# Side-chain recognition between a minibinder and a HicB family protein

A phenylalanine offers its aromatic ring at one end of the binding site on this HicB family protein. From there the site runs across a helical surface of mixed hydrophobic and polar residues to a neighbouring strand.

Target sequence: MKSRNMMAALWEEGGGYVAACPELGVASCGRTPADALSNLKDAVDLYMENARALGFADDLEGALLARRKFASTFEVEG

Starting minibinder, 79 residues: SPSGGKQTPRERRALQYLAWLQRGSPDAAEERKRIVARAKAEPNGEVRRILLEMAERVYEEASEENKPVLQELIDLLKQ

In silico complex, binder last:
Amino acid sequence: MKSRNMMAALWEEGGGYVAACPELGVASCGRTPADALSNLKDAVDLYMENARALGFADDLEGALLARRKFASTFEVEG
Amino acid sequence: SPSGGKQTPRERRALQYLAWLQRGSPDAAEERKRIVARAKAEPNGEVRRILLEMAERVYEEASEENKPVLQELIDLLKQ
Repeated sequence: MKSRNMMAALWEEGGGYVAACPELGVASCGRTPADALSNLKDAVDLYMENARALGFADDLEGALLARRKFASTFEVEG
Repeated sequence: SPSGGKQTPRERRALQYLAWLQRGSPDAAEERKRIVARAKAEPNGEVRRILLEMAERVYEEASEENKPVLQELIDLLKQ
């Protein structure tokens, strides 16, 4: 069985933390960054399990097999 | 995928809702109600229909731990 690395972005909101996986469009929250990330992992695991059970395994492959994943920030007017 | 191997945007959105609705985070119960309401408000009932079908299919093979939340979701979507 192989594990896969998924991207996570985390930020603080409303006294807690949000964690989001951009490859799958799934997000979760928690009281600490570690809780938010753990909750995100659970949600991603369910998404992948459901996708495979429902016949969408091929749609997962692009994001799951991508080797060069990058993260950045950028400035906006605000 | 029922559409010949390519996931449609509505199928992807339904899968995202399904994964979120099954999770037991502190916000899951309130988020579950909000997401169900949004699925029911989607045009033409298509996302609601797909999400219900997915939930029923996943329920049949779900662990005992996961069945109660899926049953609640199914009941809410049928209302």

Every structure and every verdict on binding below came from computation, not measurement. Each variant was compared with the parent sequence, meaning the best design up to that point. Residues belong to the binder unless assigned to the target.

## N66R

N66, on helix 4, had no steady contact with the target. The N66R variant was predicted to perform better than the starting design and became the parent sequence. The arginine formed a salt bridge with target E49, probably because it had the reach and charge that asparagine lacked.

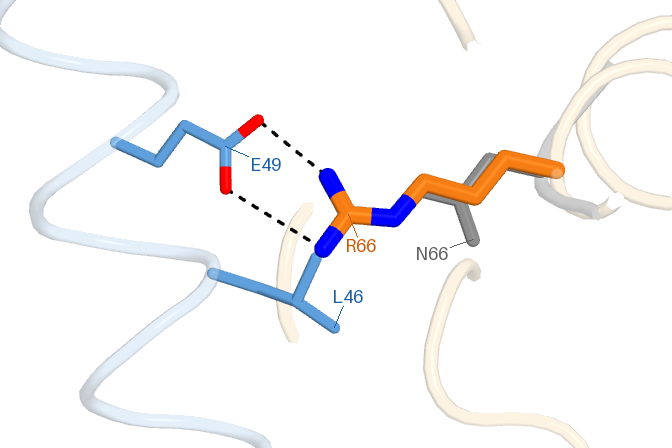
N66R near target L46 and E49, with the old side chain gray, the new one orange and target residues blue. The close-ups each come from a single predicted structure, whose polar contacts are dashed; only those that persist from model to model count as bonds in the text.

## R12E

R12, on helix 1, only grazed target Y47. The R12E variant was modelled as binding far less tightly and was dropped. Glutamate grazed the same tyrosine, so direct contacts did not explain the loss. Reversing the charge may have been costly against an acidic target.

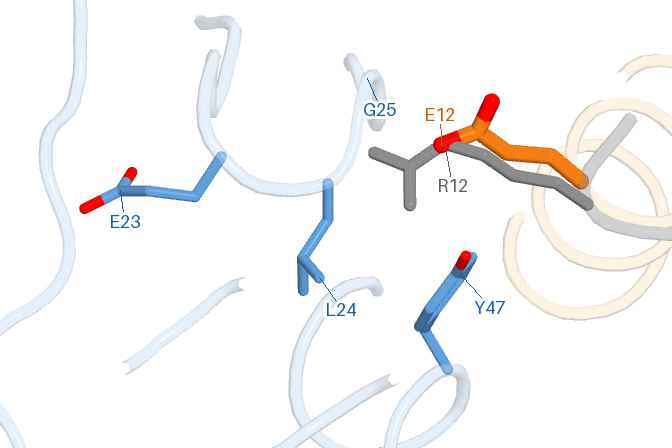
R12E beside target E23, L24, G25 and Y47.

## R66Y

R66 was paired with target E49. With tyrosine in its place, expected affinity fell sharply, and arginine stayed. The new side chain could not be placed reliably, but neither tyrosine nor the original asparagine could supply a positive charge, the likely advantage of arginine.

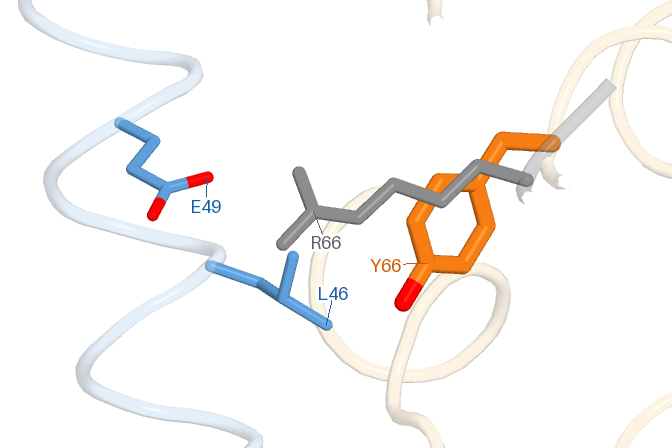
R66Y with target L46 and E49.

## E11V+R57Y

E11, on helix 1, rested against target F56, and R57, on helix 3, against target L54. E11V+R57Y made predicted binding weaker and was set aside. Both replacements kept their partners, but Q7 lost contact with target F56. That disturbance may have mattered, although neither mutation could be singled out.

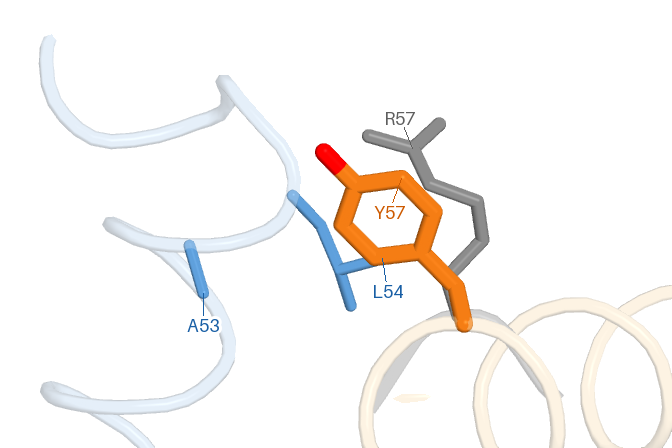
R57Y beside target A53 and L54.

## Q7M+M54F

Q7, in the loop before helix 1, lay against target F56 and D59, with a backbone hydrogen bond to the latter. M54, on helix 3, met target L54 and F56. The Q7M+M54F variant performed better in the prediction, and both mutations were carried forward.

Both residues kept their packing partners, although the hydrogen bond was absent. R12 gained a salt bridge to target D59, and V58 reached target N50. An aromatic ring plausibly suited the target's leucine and phenylalanine, but this comparison could not divide the credit.

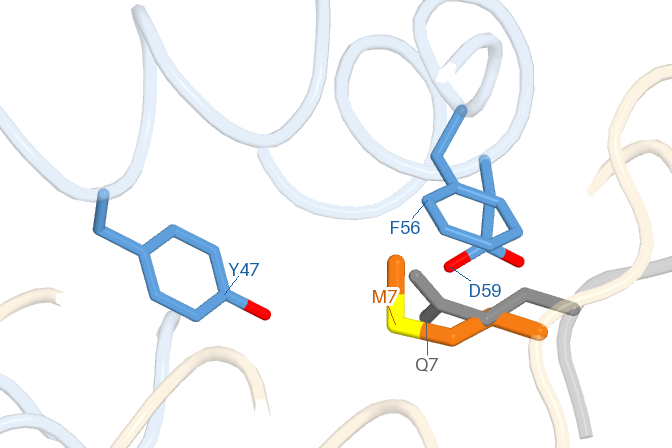
Q7M with target Y47, F56 and D59.

## R57V+V58M

On helix 3, R57 touched target L54 and hydrogen-bonded to its backbone, while V58 touched target N50 and L54. The R57V+V58M variant was computed to bind about as tightly as the parent sequence, which was retained. V57 still met target L54 and M58 added target A53, but the hydrogen bond and the R12 salt bridge disappeared. Extra packing may have offset the lost polar contacts.

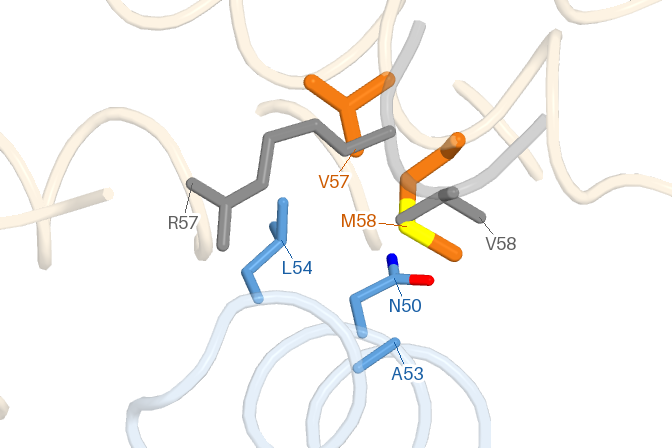
R57V+V58M beside target N50, A53 and L54.

## R23S

R23, at the end of helix 1, leaned on target N39. On replacement by serine, predicted affinity rose, and R23S was kept. S23 hydrogen-bonded to target S28 and touched target A43, which A19 now reached too, while L18 eased away from target N50. The smaller side chain probably let this end of the helix settle closer.

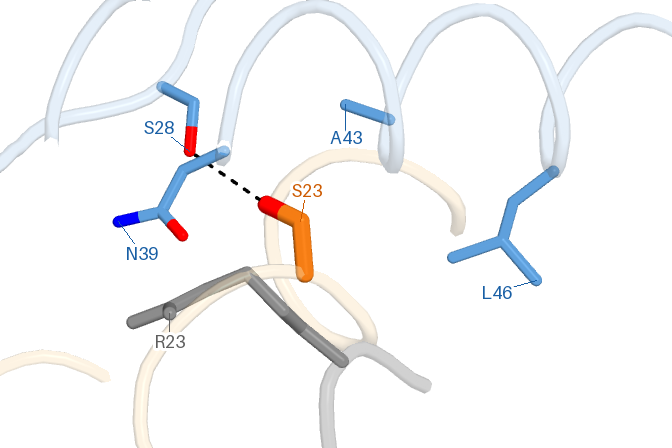
R23S among target S28, N39, A43 and L46.

## L18S

L18, on helix 1, now only brushed target N50. L18S made modelled binding much weaker and was discarded. Serine brushed the same residue, but Q16 lost its packing against target Y47, and both A19 and Q22 lost target L46. Leucine, which favors helices more than serine does, may have held its neighbours in position.

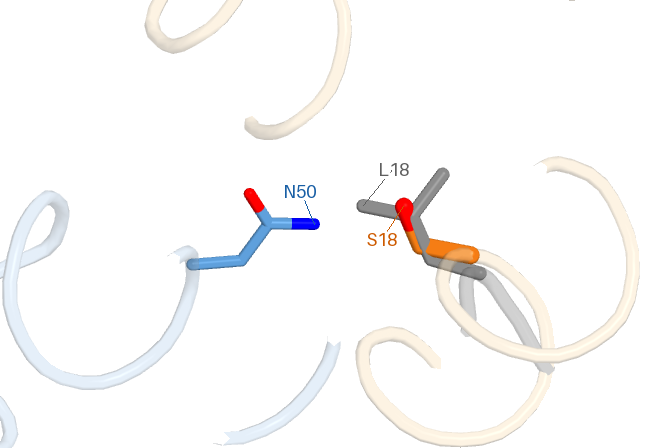
L18S beside target N50.

## M7Q

In the current parent sequence, M7 contacted target F56 and D59 and showed the backbone hydrogen bond to the latter. The M7Q variant, restoring the starting residue, was predicted to perform better and was adopted. Glutamine made the same contacts, leaving the gain unexplained, though a polar amide may suit a loop beside an aspartate. The result suggested that M54F had driven the earlier paired gain, albeit in a different background.

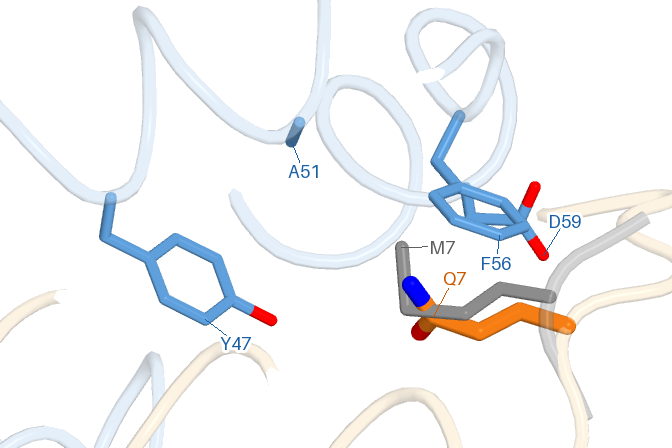
M7Q with target Y47, A51, F56 and D59.

## Q7V

Q7, with its packing on target F56 and D59 and its backbone hydrogen bond, was next exchanged for valine. This variant was predicted to bind far less tightly and was not kept. V7 retained the packing but lost the hydrogen bond, while R12 regained its bridge to target D59. Branching next to the backbone may have distorted the loop.

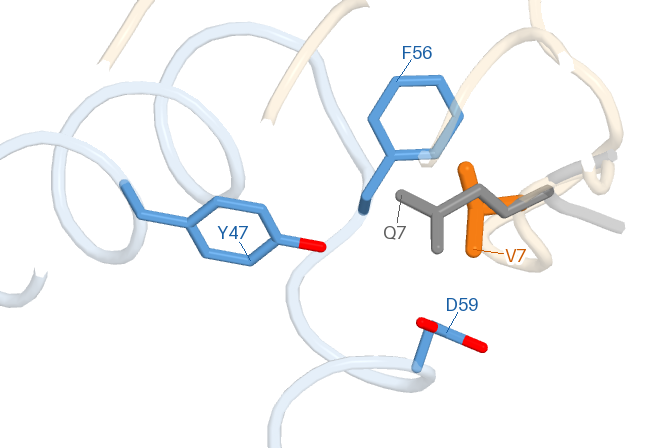
Q7V with target Y47, F56 and D59.

## Q7L

Leucine was also tried in place of Q7, against the same two target residues. Expected affinity decreased, and glutamine remained. L7 likewise kept the packing without the hydrogen bond, and L15 lost target F56. The R12 bridge and the contact of V58 with target N50 returned but evidently did not compensate. This position seemed to prefer an unbranched side chain, ideally a polar one.

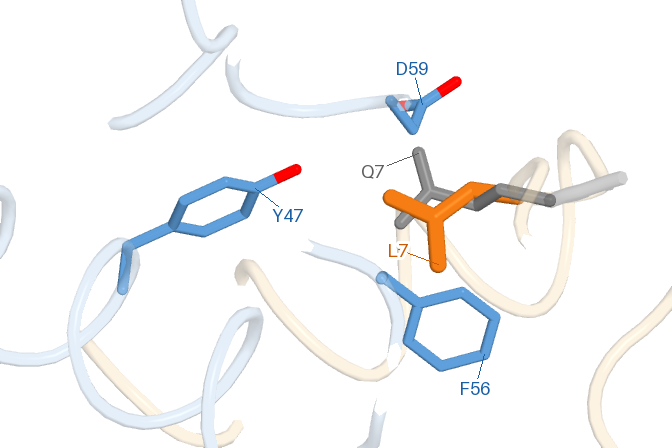
Q7L with target Y47, F56 and D59.

## G5N+G24L

Two loop glycines lay at the margins of the site, G5 just reaching target D59 and G24 target N39. G5N+G24L made computed binding stronger, and both entered the parent sequence. N5 skimmed target D59, the binder's new L24 skimmed target S28 and C29, and S23 gained contact with target D42. Such light contacts explained little. Replacing glycine may have stiffened either loop, but neither mutation was tested alone.

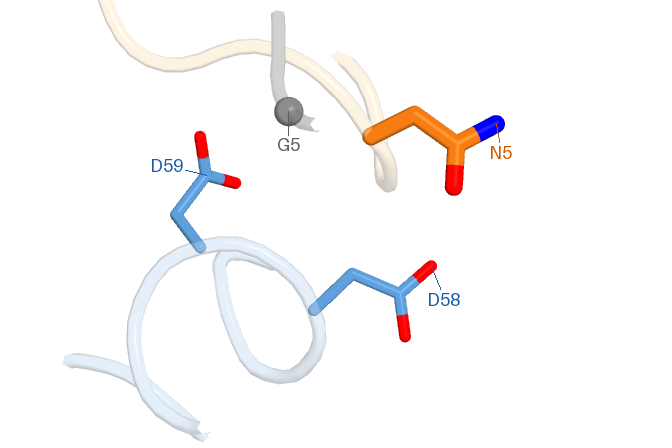
G5N near target D58 and D59.

## Q22W+V58W

Q22, on helix 1, lay against target L46 and hydrogen-bonded to target N50, while V58 touched target L54. The Q22W+V58W variant performed far worse in the prediction and was dropped. Both tryptophans met target L46, and the bond to target N50 vanished. A19 lost target L46 and Q7 lost target D59, although S23 gained target N39. Together, the large rings probably shifted the binder.

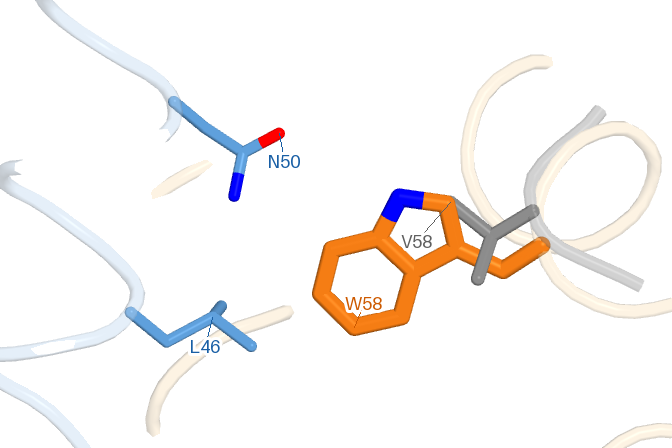
V58W near target L46 and N50, with the old binder laid onto the new pose.

## L15V+W20L

On helix 1, L15 nestled among target Y47, N50, A51 and F56, and W20 covered target strand residues A27, S28 and C29. The L15V+W20L variant was modelled as binding far less tightly, so the parent sequence stood.

V15 kept only target Y47 and F56, and L20 scarcely reached target A27. Some contacts formed elsewhere, but S23 lost its hydrogen bond to target S28, A19 its contact with target A43, and R38 its salt bridge to target E13. The smaller residues probably underfilled the interface, with their separate costs unknown.

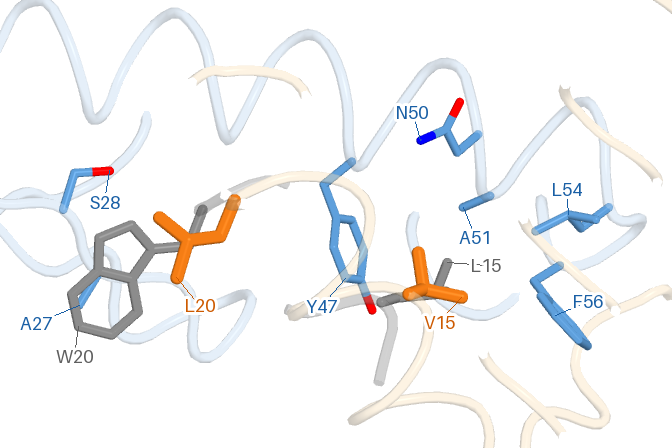
L15V+W20L with target A27, S28, Y47, N50, A51, L54 and F56.

## Q22Y

Q22, still engaging target L46 and N50, was changed alone to tyrosine. Predicted affinity dropped steeply, and glutamine was retained. Y22 touched target L46 without the hydrogen bond, while L15 lost target N50 and A19 lost target L46. As with tryptophan, a ring appeared to sacrifice a polar contact and disturb nearby packing.

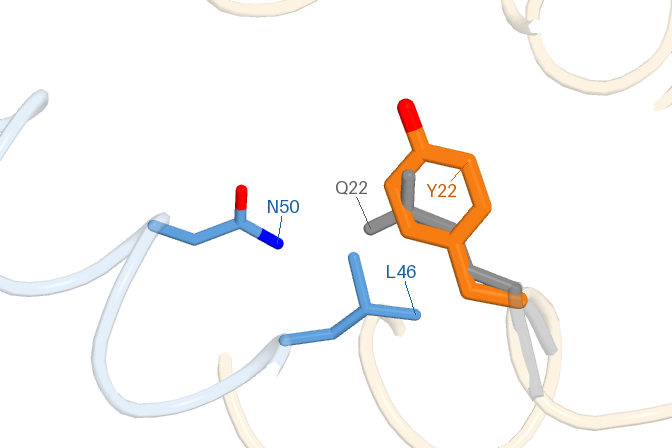
Q22Y beside target L46 and N50.

## R57W

R57 rested on target L54. R57W made no appreciable difference to predicted binding and was not adopted. Tryptophan met the same leucine, while V58 lost contact with it. One contact may simply have compensated for another at a tolerant position.

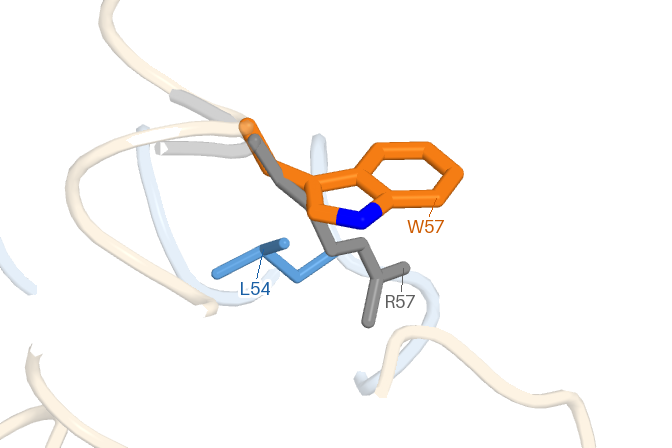
R57W beside target L54.

## The resulting interface

The best design carried G5N+R23S+G24L+M54F+N66R. It had a confidently modelled interface and was predicted to bind far better than the start.

Final sequence: SPSGNKQTPRERRALQYLAWLQSLSPDAAEERKRIVARAKAEPNGEVRRILLEFAERVYEEASEERKPVLQELIDLLKQ

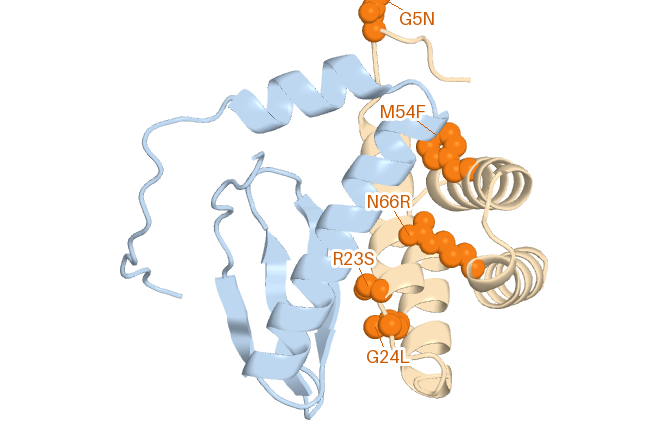
The final complex, with the target pale blue, the binder pale orange and side chains that differ from the start as orange spheres.

The predictions favored an interface built on helix 1. Large hydrophobic residues at L15 and W20 covered the target's helical patch and strand, with the small A19 between them. Q16 hydrogen-bonded to the backbone of target L24 and G25, Q22 to target N50, and the compact S23 to target S28.

Around this core, they favored glutamine at position 7, probably phenylalanine at 54 against target L54 and F56, and arginine at 66 facing target E49. Position 57 appeared more permissive. They disfavored aromatic rings at 22, branched hydrophobic residues at 7, and shrinking 15 and 20 together. They also strongly disfavored glutamate at 12 and serine at 18, even though both positions made little direct contact with the target when changed.